The target is a protein containing an Activator of Hsp90 ATPase homologue 1/2-like C-terminal domain. Its binding site spans several strands, their neighboring loops and a helical stretch, which an 86-residue minibinder meets mainly with its first helix. Every structure and outcome described here is computed rather than measured.

Target sequence: MSVDAVLDGDQLIASRQLGADPELVWTMFTTPAHLAAFWGGDHATVTPESVVVDLRVGGTFELETRGPDGSTHRLSFRYEAIDPPNRLVLTEPRTGLTTAISLRPSAGGTSVTIHQRRLPPELQTEQARAGLAGILRRLGAVADELTDERRRSR

Starting binder sequence: SEEEDGELDAEANYFLSQLARKIAIGEDEDSILKALRNAVRAIKKAKNEELAEEMRDTIRRWVERLVERSGDDSFLEAFEETEAED

The two are predicted to dock like this:
């Protein structure tokens, strides 16, 4: 299924359907190796050993992304809510940008919704919308691979 | 090639996004200046001319705000110098 992504003022909402169940998708959002595979979206890569997941309220999610020219950028978020396997909320502390990830059982798989609020004006752009859509597109590709691997292993 | 053109356009999007984040989180002047030059250079390589023009207009608006807030012409000078590079 395709990715839907809409920018509306200081909010950005993106969603897609996955065949993977909510517990697998939860694992993808909370495991460093899986995060490294999809968080860079369509045009950046994640340095795998850079991913830090301290999965507790007040804990940190950090990673380094590498752009197409080899340049790097460090991202840092704080966990605000952790409700496995259905809901994860992150903030960027310096701006208050809030990202809520919701995983709802749907059609034998998972409906994934990412809702960003308090976007700074500089991030209220088509580039930000496309970036989030790319992350969800990449998430779907990785989820399909993991589902296929589990089927073959069993 | 069409694949190479798409990669150059993706680089421009990436660098514009990095510049936007650095401005939004209030990184120091040197960090923002470096990101600004990188974004302008990437936009000059982009093959989608309409997209590149939109990106350039966006950067100009951000630079104007940075200069207004700081009273520091360095952002405008960096933008113009990088635009003028061959």
């Amino acid at each position: 299924m395709s990715v839907d992504a809409v920018l509306d003022g200081d909010q950005l909402i993106a969603s897609r359907q996955l065949g993977a169940d909510p517990e697998l998708v939860w694992t993808m959002f909370t495991t460093p190796a899986h995060l490294a595979a999809f968080w860079g979206g369509d045009h950046a890569t994640v340095t795998p050993e850079s991913v830090v997941v301290d999965l507790r309220v007040g804990g940190t999610f950090e990673l380094e992304t590498r752009g197409p020219d080899g340049s790097t950028h460090r991202l840092s978020f704080r966990y605000e809510a952790i409700d496995p396997p259905n809901r994860l909320v992150l903030t960027e502390p310096r701006t208050g940008l809030t990202t809520a990830i919701s995983l709802r059982p749907s059609a034998g798989g998972t409906s994934v919704t990412i809702h960003q609020r308090r976007l700074p004006p500089e991030l209220q752009t088509e580039q930000a919308r496309a970036g989030l859509a790319g992350i969800l597109r990449r998430l779907g590709a990785v989820a399909d691979e993991l589902t296929d691997e589990r089927r073959r292993s069993r | 090639s069409e694949e190479e053109d798409g990669e150059l356009d993706a680089e421009a999007n990436y660098f514009l996004s990095q510049l936007a984040r650095k401005i939004a989180i209030g990184e120091d002047e040197d960090s923002i200046l470096k990101a600004l030059r990188n974004a302008v250079r990437a936009i000059k390589k982009a093959k989608n001319e309409e997209l590149a023009e939109e990106m350039r207009d966006t950067i100009r608006r951000w630079v104007e705000r940075l200069v207004e807030r700081s009273g520091d012409d360095s952002f405008l000078e960096a933008f113009e110098e990088t635009e003028a590079e061959d």

At the start, binder residues E11, Y14 and F15 face the target loops around A44 and P68, while Q18 meets target H73. Binder N13 and L16 lie against Q127, binder A20, I23 and W62 gather around E122, and binder A24 and I25 reach P120 and R94, respectively. Mutations always refer to the binder, and each mutant is built on, and compared with, the best design so far.

The mutant Y14→F + Q18→H ranks about the same as the start and is not kept. Phenylalanine still rests on target A44, G67 and P68, but loses tyrosine's contact with H43 and its hydrogen bond to the G67 backbone. Histidine, like glutamine, hydrogen-bonds to target H73. That G67 bond therefore seems dispensable here.

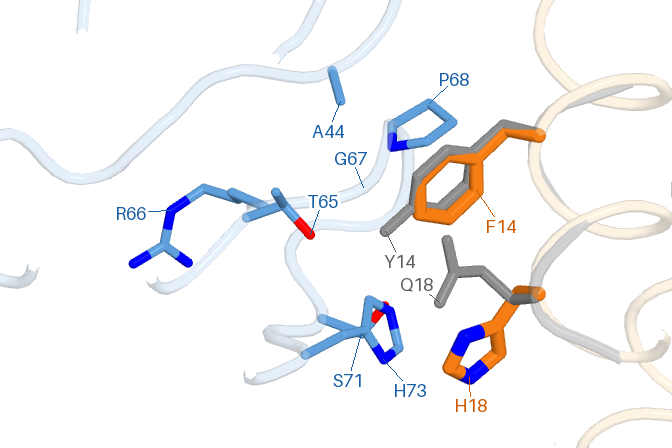
Y14→F + Q18→H near target A44, G67, P68 and H73, with old side chains gray, new ones orange and target residues blue. Each close-up shows one of several predicted models, with close polar atoms joined by dashes; the discussion ignores those that don't recur across predictions.

N13→L + Q18→H leaves predicted binding essentially unchanged, and the starting design stays. Leucine touches target Q127 but cannot make asparagine's hydrogen bond, while H18 again preserves the bond to H73. Simple contact with Q127 may be enough at position 13.

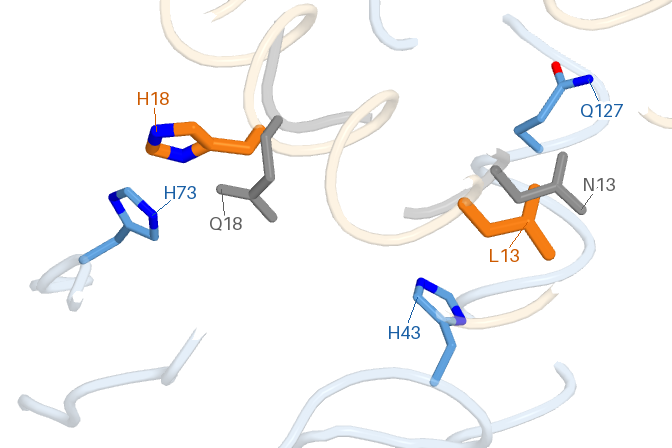
N13→L + Q18→H with target H43, H73 and Q127.

N13→M + L16→A is disfavored by the calculation. Both original residues touch target Q127, and the mutant has no reliable placement on the target. Alanine may be too short to fill leucine's space, though methionine could share the blame.

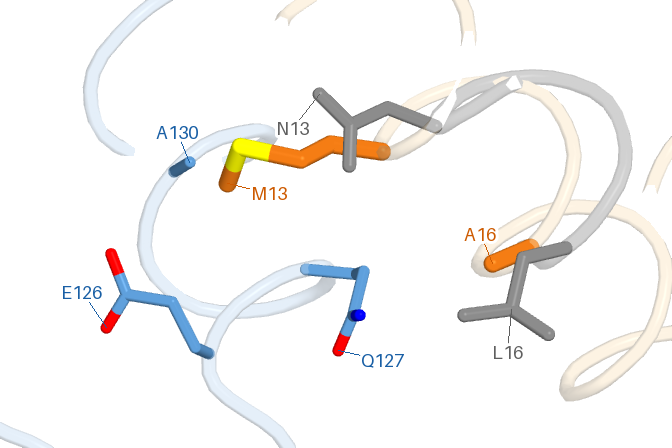
N13→M + L16→A beside target E126, Q127 and A130.

L16→F + Q18→H is predicted to bind far more tightly and becomes the best design so far. Leucine touches only target Q127, whereas the broad phenylalanine ring also covers T125. Binder A24 gains contact with E122 and binder M55 with Q127, although N13 loses its hydrogen bond. Since H18 keeps the same H73 contacts and has appeared in two neutral mutants, F16 is the likelier source of the gain.

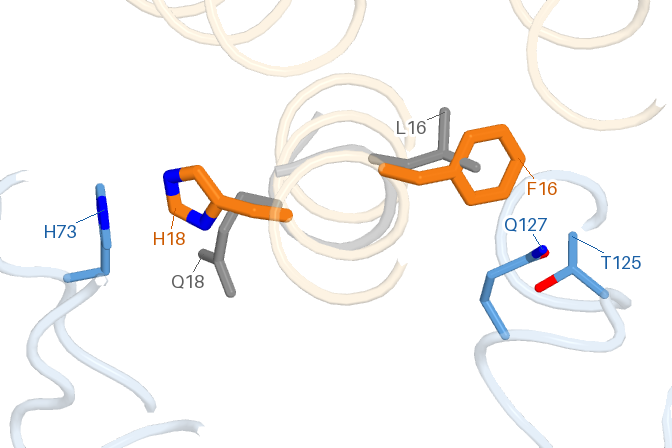
L16→F + Q18→H with target H73, T125 and Q127.

N13→Q + A20→K ranks much worse. Before the change, N13 touches target Q127 and A20 sits against E122; afterward, the binder cannot be placed with confidence. Lysine might seem a natural partner for glutamate, but a long side chain may not fit where alanine lies so close.

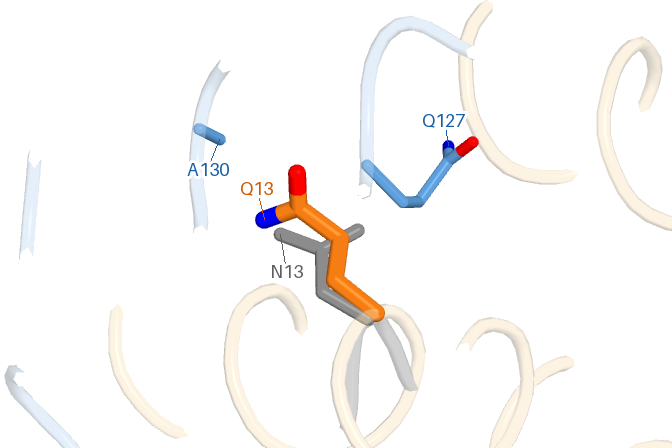
N13→Q, laid onto the earlier design's pose, near target Q127 and A130.

Y14→W + I23→Q is strongly disfavored, and its binding arrangement is uncertain. Tryptophan may be too bulky for tyrosine's place on target A44, G67 and P68. Glutamine, meanwhile, replaces a nonpolar surface against E122 with a polar one. Either change could be responsible.

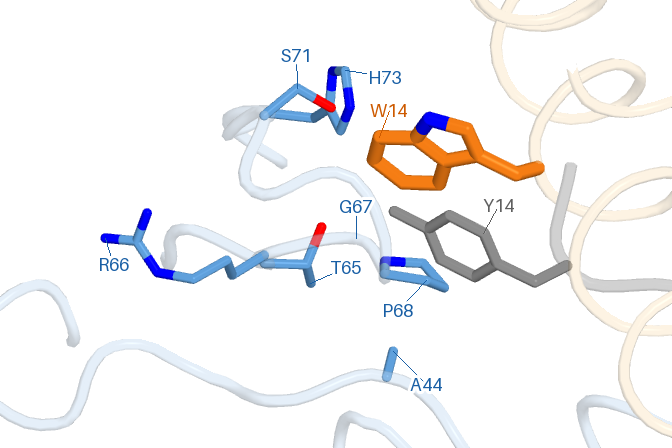
Y14→W, superimposed on the earlier pose, among target A44, G67, P68 and H73.

F16→L + R61→K is predicted to bind much more weakly. Leucine retains target Q127 but gives up T125, while neither residue at 61 makes a lasting target contact. The loss comes even though N13 recovers its bond to Q127 and binder R65 forms a salt bridge with E122. This near reversal supports the importance of the ring at 16.

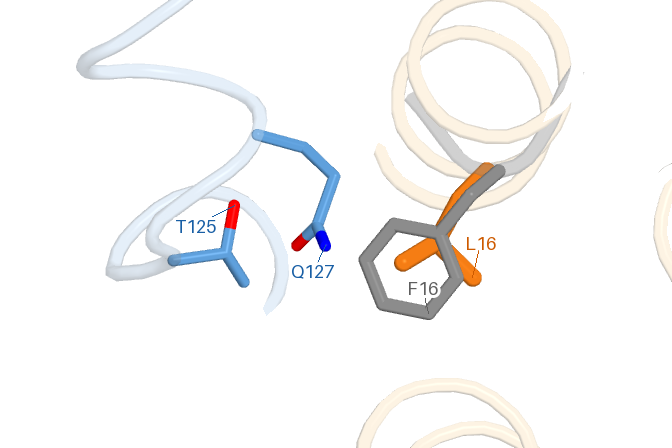
F16→L beside target T125 and Q127.

By the score, F16→Q + K22→N is far inferior. Glutamine hydrogen-bonds to target Q127 but misses T125, and position 22 loses its glancing contact with H73. Binder A24 leaves E122, while binder E27 gains a salt bridge with R94. Added polar bonds apparently do not make up for the lost aromatic packing.

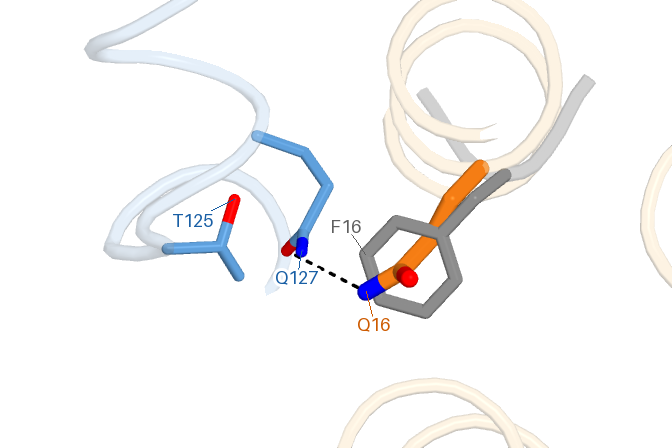
F16→Q with target T125 and Q127.

Y14→T + A20→E is predicted to destabilize the complex greatly, and no dependable pose emerges. Threonine probably cannot cover target A44, G67 and P68 as the ring does. Glutamate at 20 would also put both bulk and a like charge against target E122.

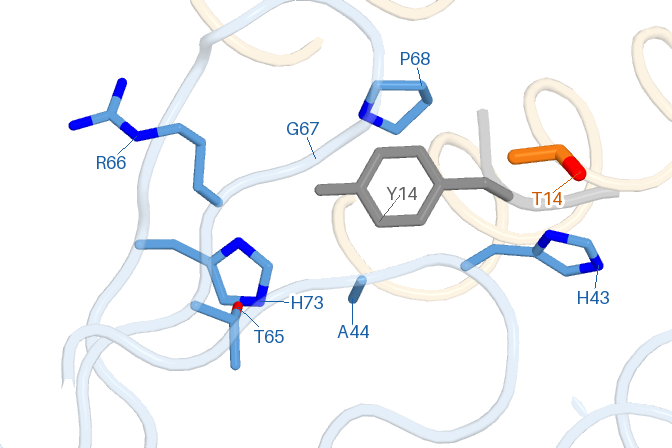
Y14→T near target H43, A44, G67 and P68.

The calculation heavily disfavors F16→Y + A24→V. Both changes are modest, yet the binder's position becomes uncertain. Tyrosine adds a hydroxyl to the ring on target T125 and Q127, and valine adds branching where alanine meets P120 and E122. One or both spots may have little spare room.

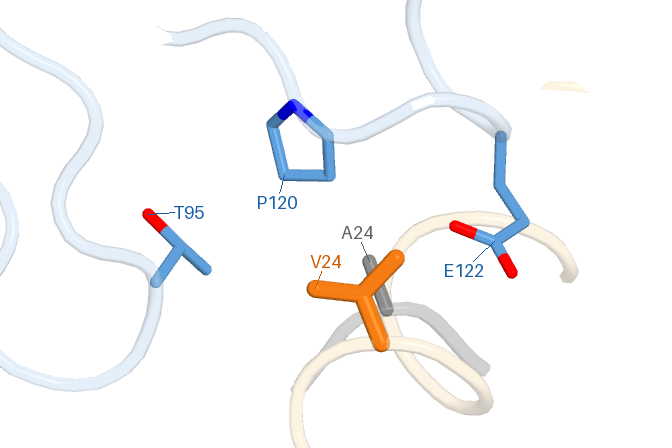
A24→V beside target T95, P120 and E122.

E11→N + I25→R ranks better, and both mutations are carried forward. Asparagine keeps glutamate's contact with target P68 while removing a negative charge near D69. Arginine gives up isoleucine's backbone hydrogen bond to R94, but still lies along R94 and T95 and reaches E92 to form a salt bridge. Binder Y14 also gains a hydrogen bond to T65. These gains plausibly outweigh arginine's closeness to the positive R94, though neither mutation can be credited alone.

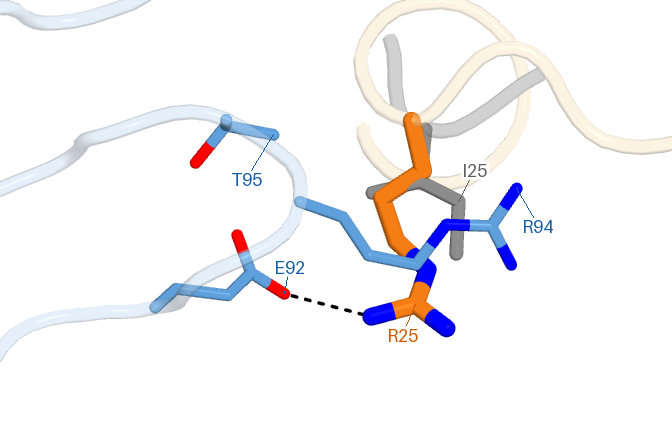
I25→R with target E92, R94 and T95.

A20→Y + E27→W is predicted to bind far more weakly, with no trustworthy pose. Tyrosine is much larger than the alanine against target E122, and tryptophan removes a negative charge that grazes R94. Crowding at 20 would fit the earlier lysine and glutamate results, although each involves a second mutation.

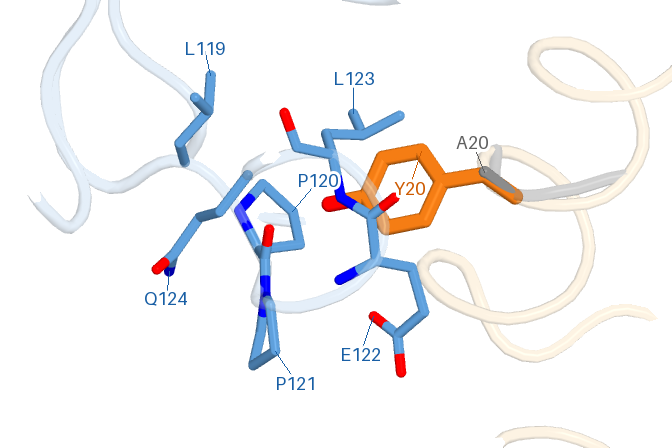
A20→Y, placed on the earlier design's pose, near target P120, P121, E122 and L123.

F16→I + R25→K proves greatly inferior by the score, and the model does not settle on an arrangement. Isoleucine lacks the flat ring that covers target T125 and Q127. Lysine keeps the positive charge but may not reproduce arginine's reach to E92. The other losses at 16 make isoleucine a reasonable suspect.

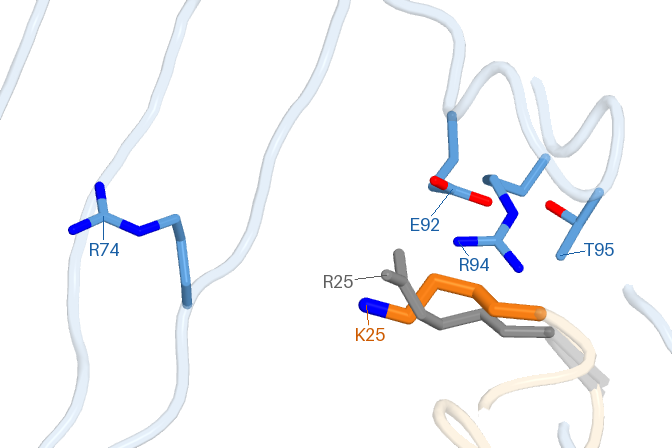
R25→K near target E92, R94 and T95.

Y14→F + W62→M is predicted to destabilize the complex. Phenylalanine stays against target A44, G67 and H73 and touches T65 and R66, but loses the P68 contact and the hydrogen bond to T65. Methionine still meets E122, though it is smaller than tryptophan. Binder F15 also leaves P68, and R25 moves away from the like charge of R94. Y14→F was tolerated earlier, so either the hydroxyl matters more now that it has T65 as a partner, or the cost lies at 62.

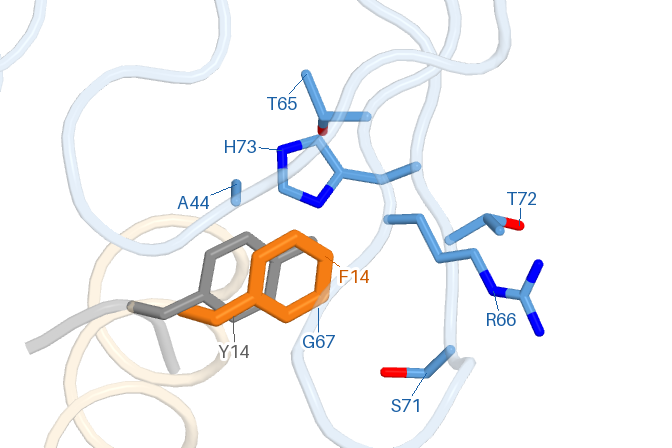
Y14→F among target A44, T65, R66, G67 and H73.

Y14→S + A24→L ranks far worse and cannot be positioned reliably. Serine retains a hydroxyl but lacks the ring that spans target A44, G67, P68 and H73, and is probably too short to reach T65. Leucine, like valine before it, may crowd P120 and E122.

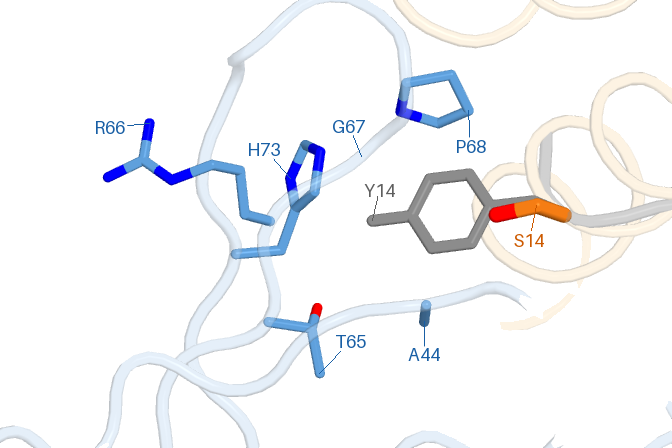
Y14→S, overlaid on the earlier pose, near target A44, T65, G67, P68 and H73.

F15→Y + E27→D is favored by the calculation and becomes the best design so far. Position 15 gives up contact with target P68 but stays on D69, and its new hydroxyl allows hydrogen bonds to D69 and S71. The shorter aspartate turns a faint contact with R94 into a salt bridge. Binder N11 now touches D69 and bonds to its backbone, and Y14 bonds to the T65 backbone. Both mutations offer plausible gains, and their shares cannot be separated.

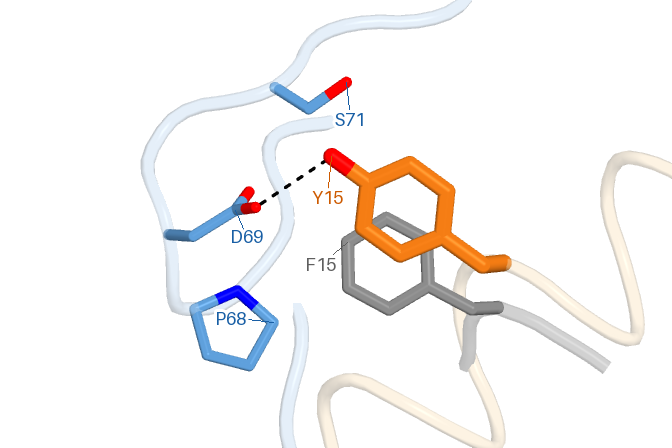
F15→Y with target P68, D69 and S71.

The overall best design carries E11→N + F15→Y + L16→F + Q18→H + I25→R + E27→D. It ranks far better than the start, and its interface is predicted with confidence.

Final binder sequence: SEEEDGELDANANYYFSHLARKIARGDDEDSILKALRNAVRAIKKAKNEELAEEMRDTIRRWVERLVERSGDDSFLEAFEETEAED

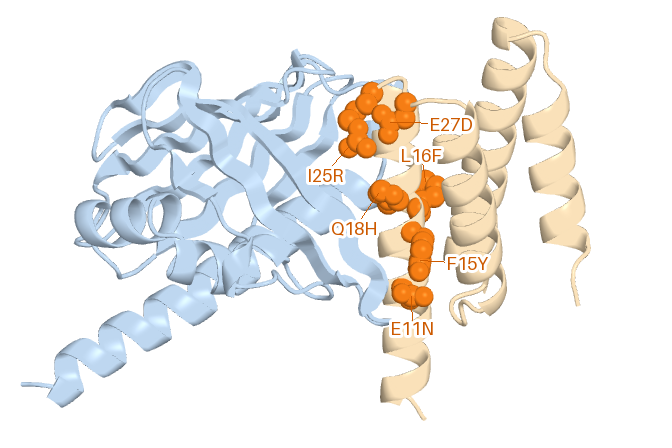
The final complex, with the target pale blue, the binder pale orange and side chains that differ from the start as orange spheres.

For this target, the predictions favor a helix with aromatic residues at binder positions 14, 15 and 16. The best-supported preference is phenylalanine at 16, against target Q127; its T125 contact accompanies the large gain but is absent from the final model. Tyrosine suits 14, where it spreads over the target loops and bonds to T65, and 15, where it bonds to D69 and S71. Asparagine fits at 11, and either histidine or glutamine can pair with H73 from 18.

At the helix's far end, the predictions favor arginine at 25, along target E92, R94 and T95, although its E92 salt bridge does not persist in the final model. Aspartate at 27 complements R94. Around P120 and E122, the favored designs keep alanines at 20 and 24, together with the nonpolar I23 and W62. With the caution that all mutations come in pairs, the predictions argue against enlarging those alanines, putting a small residue or tryptophan at 14, or trading the ring at 16 for an extra hydrogen bond.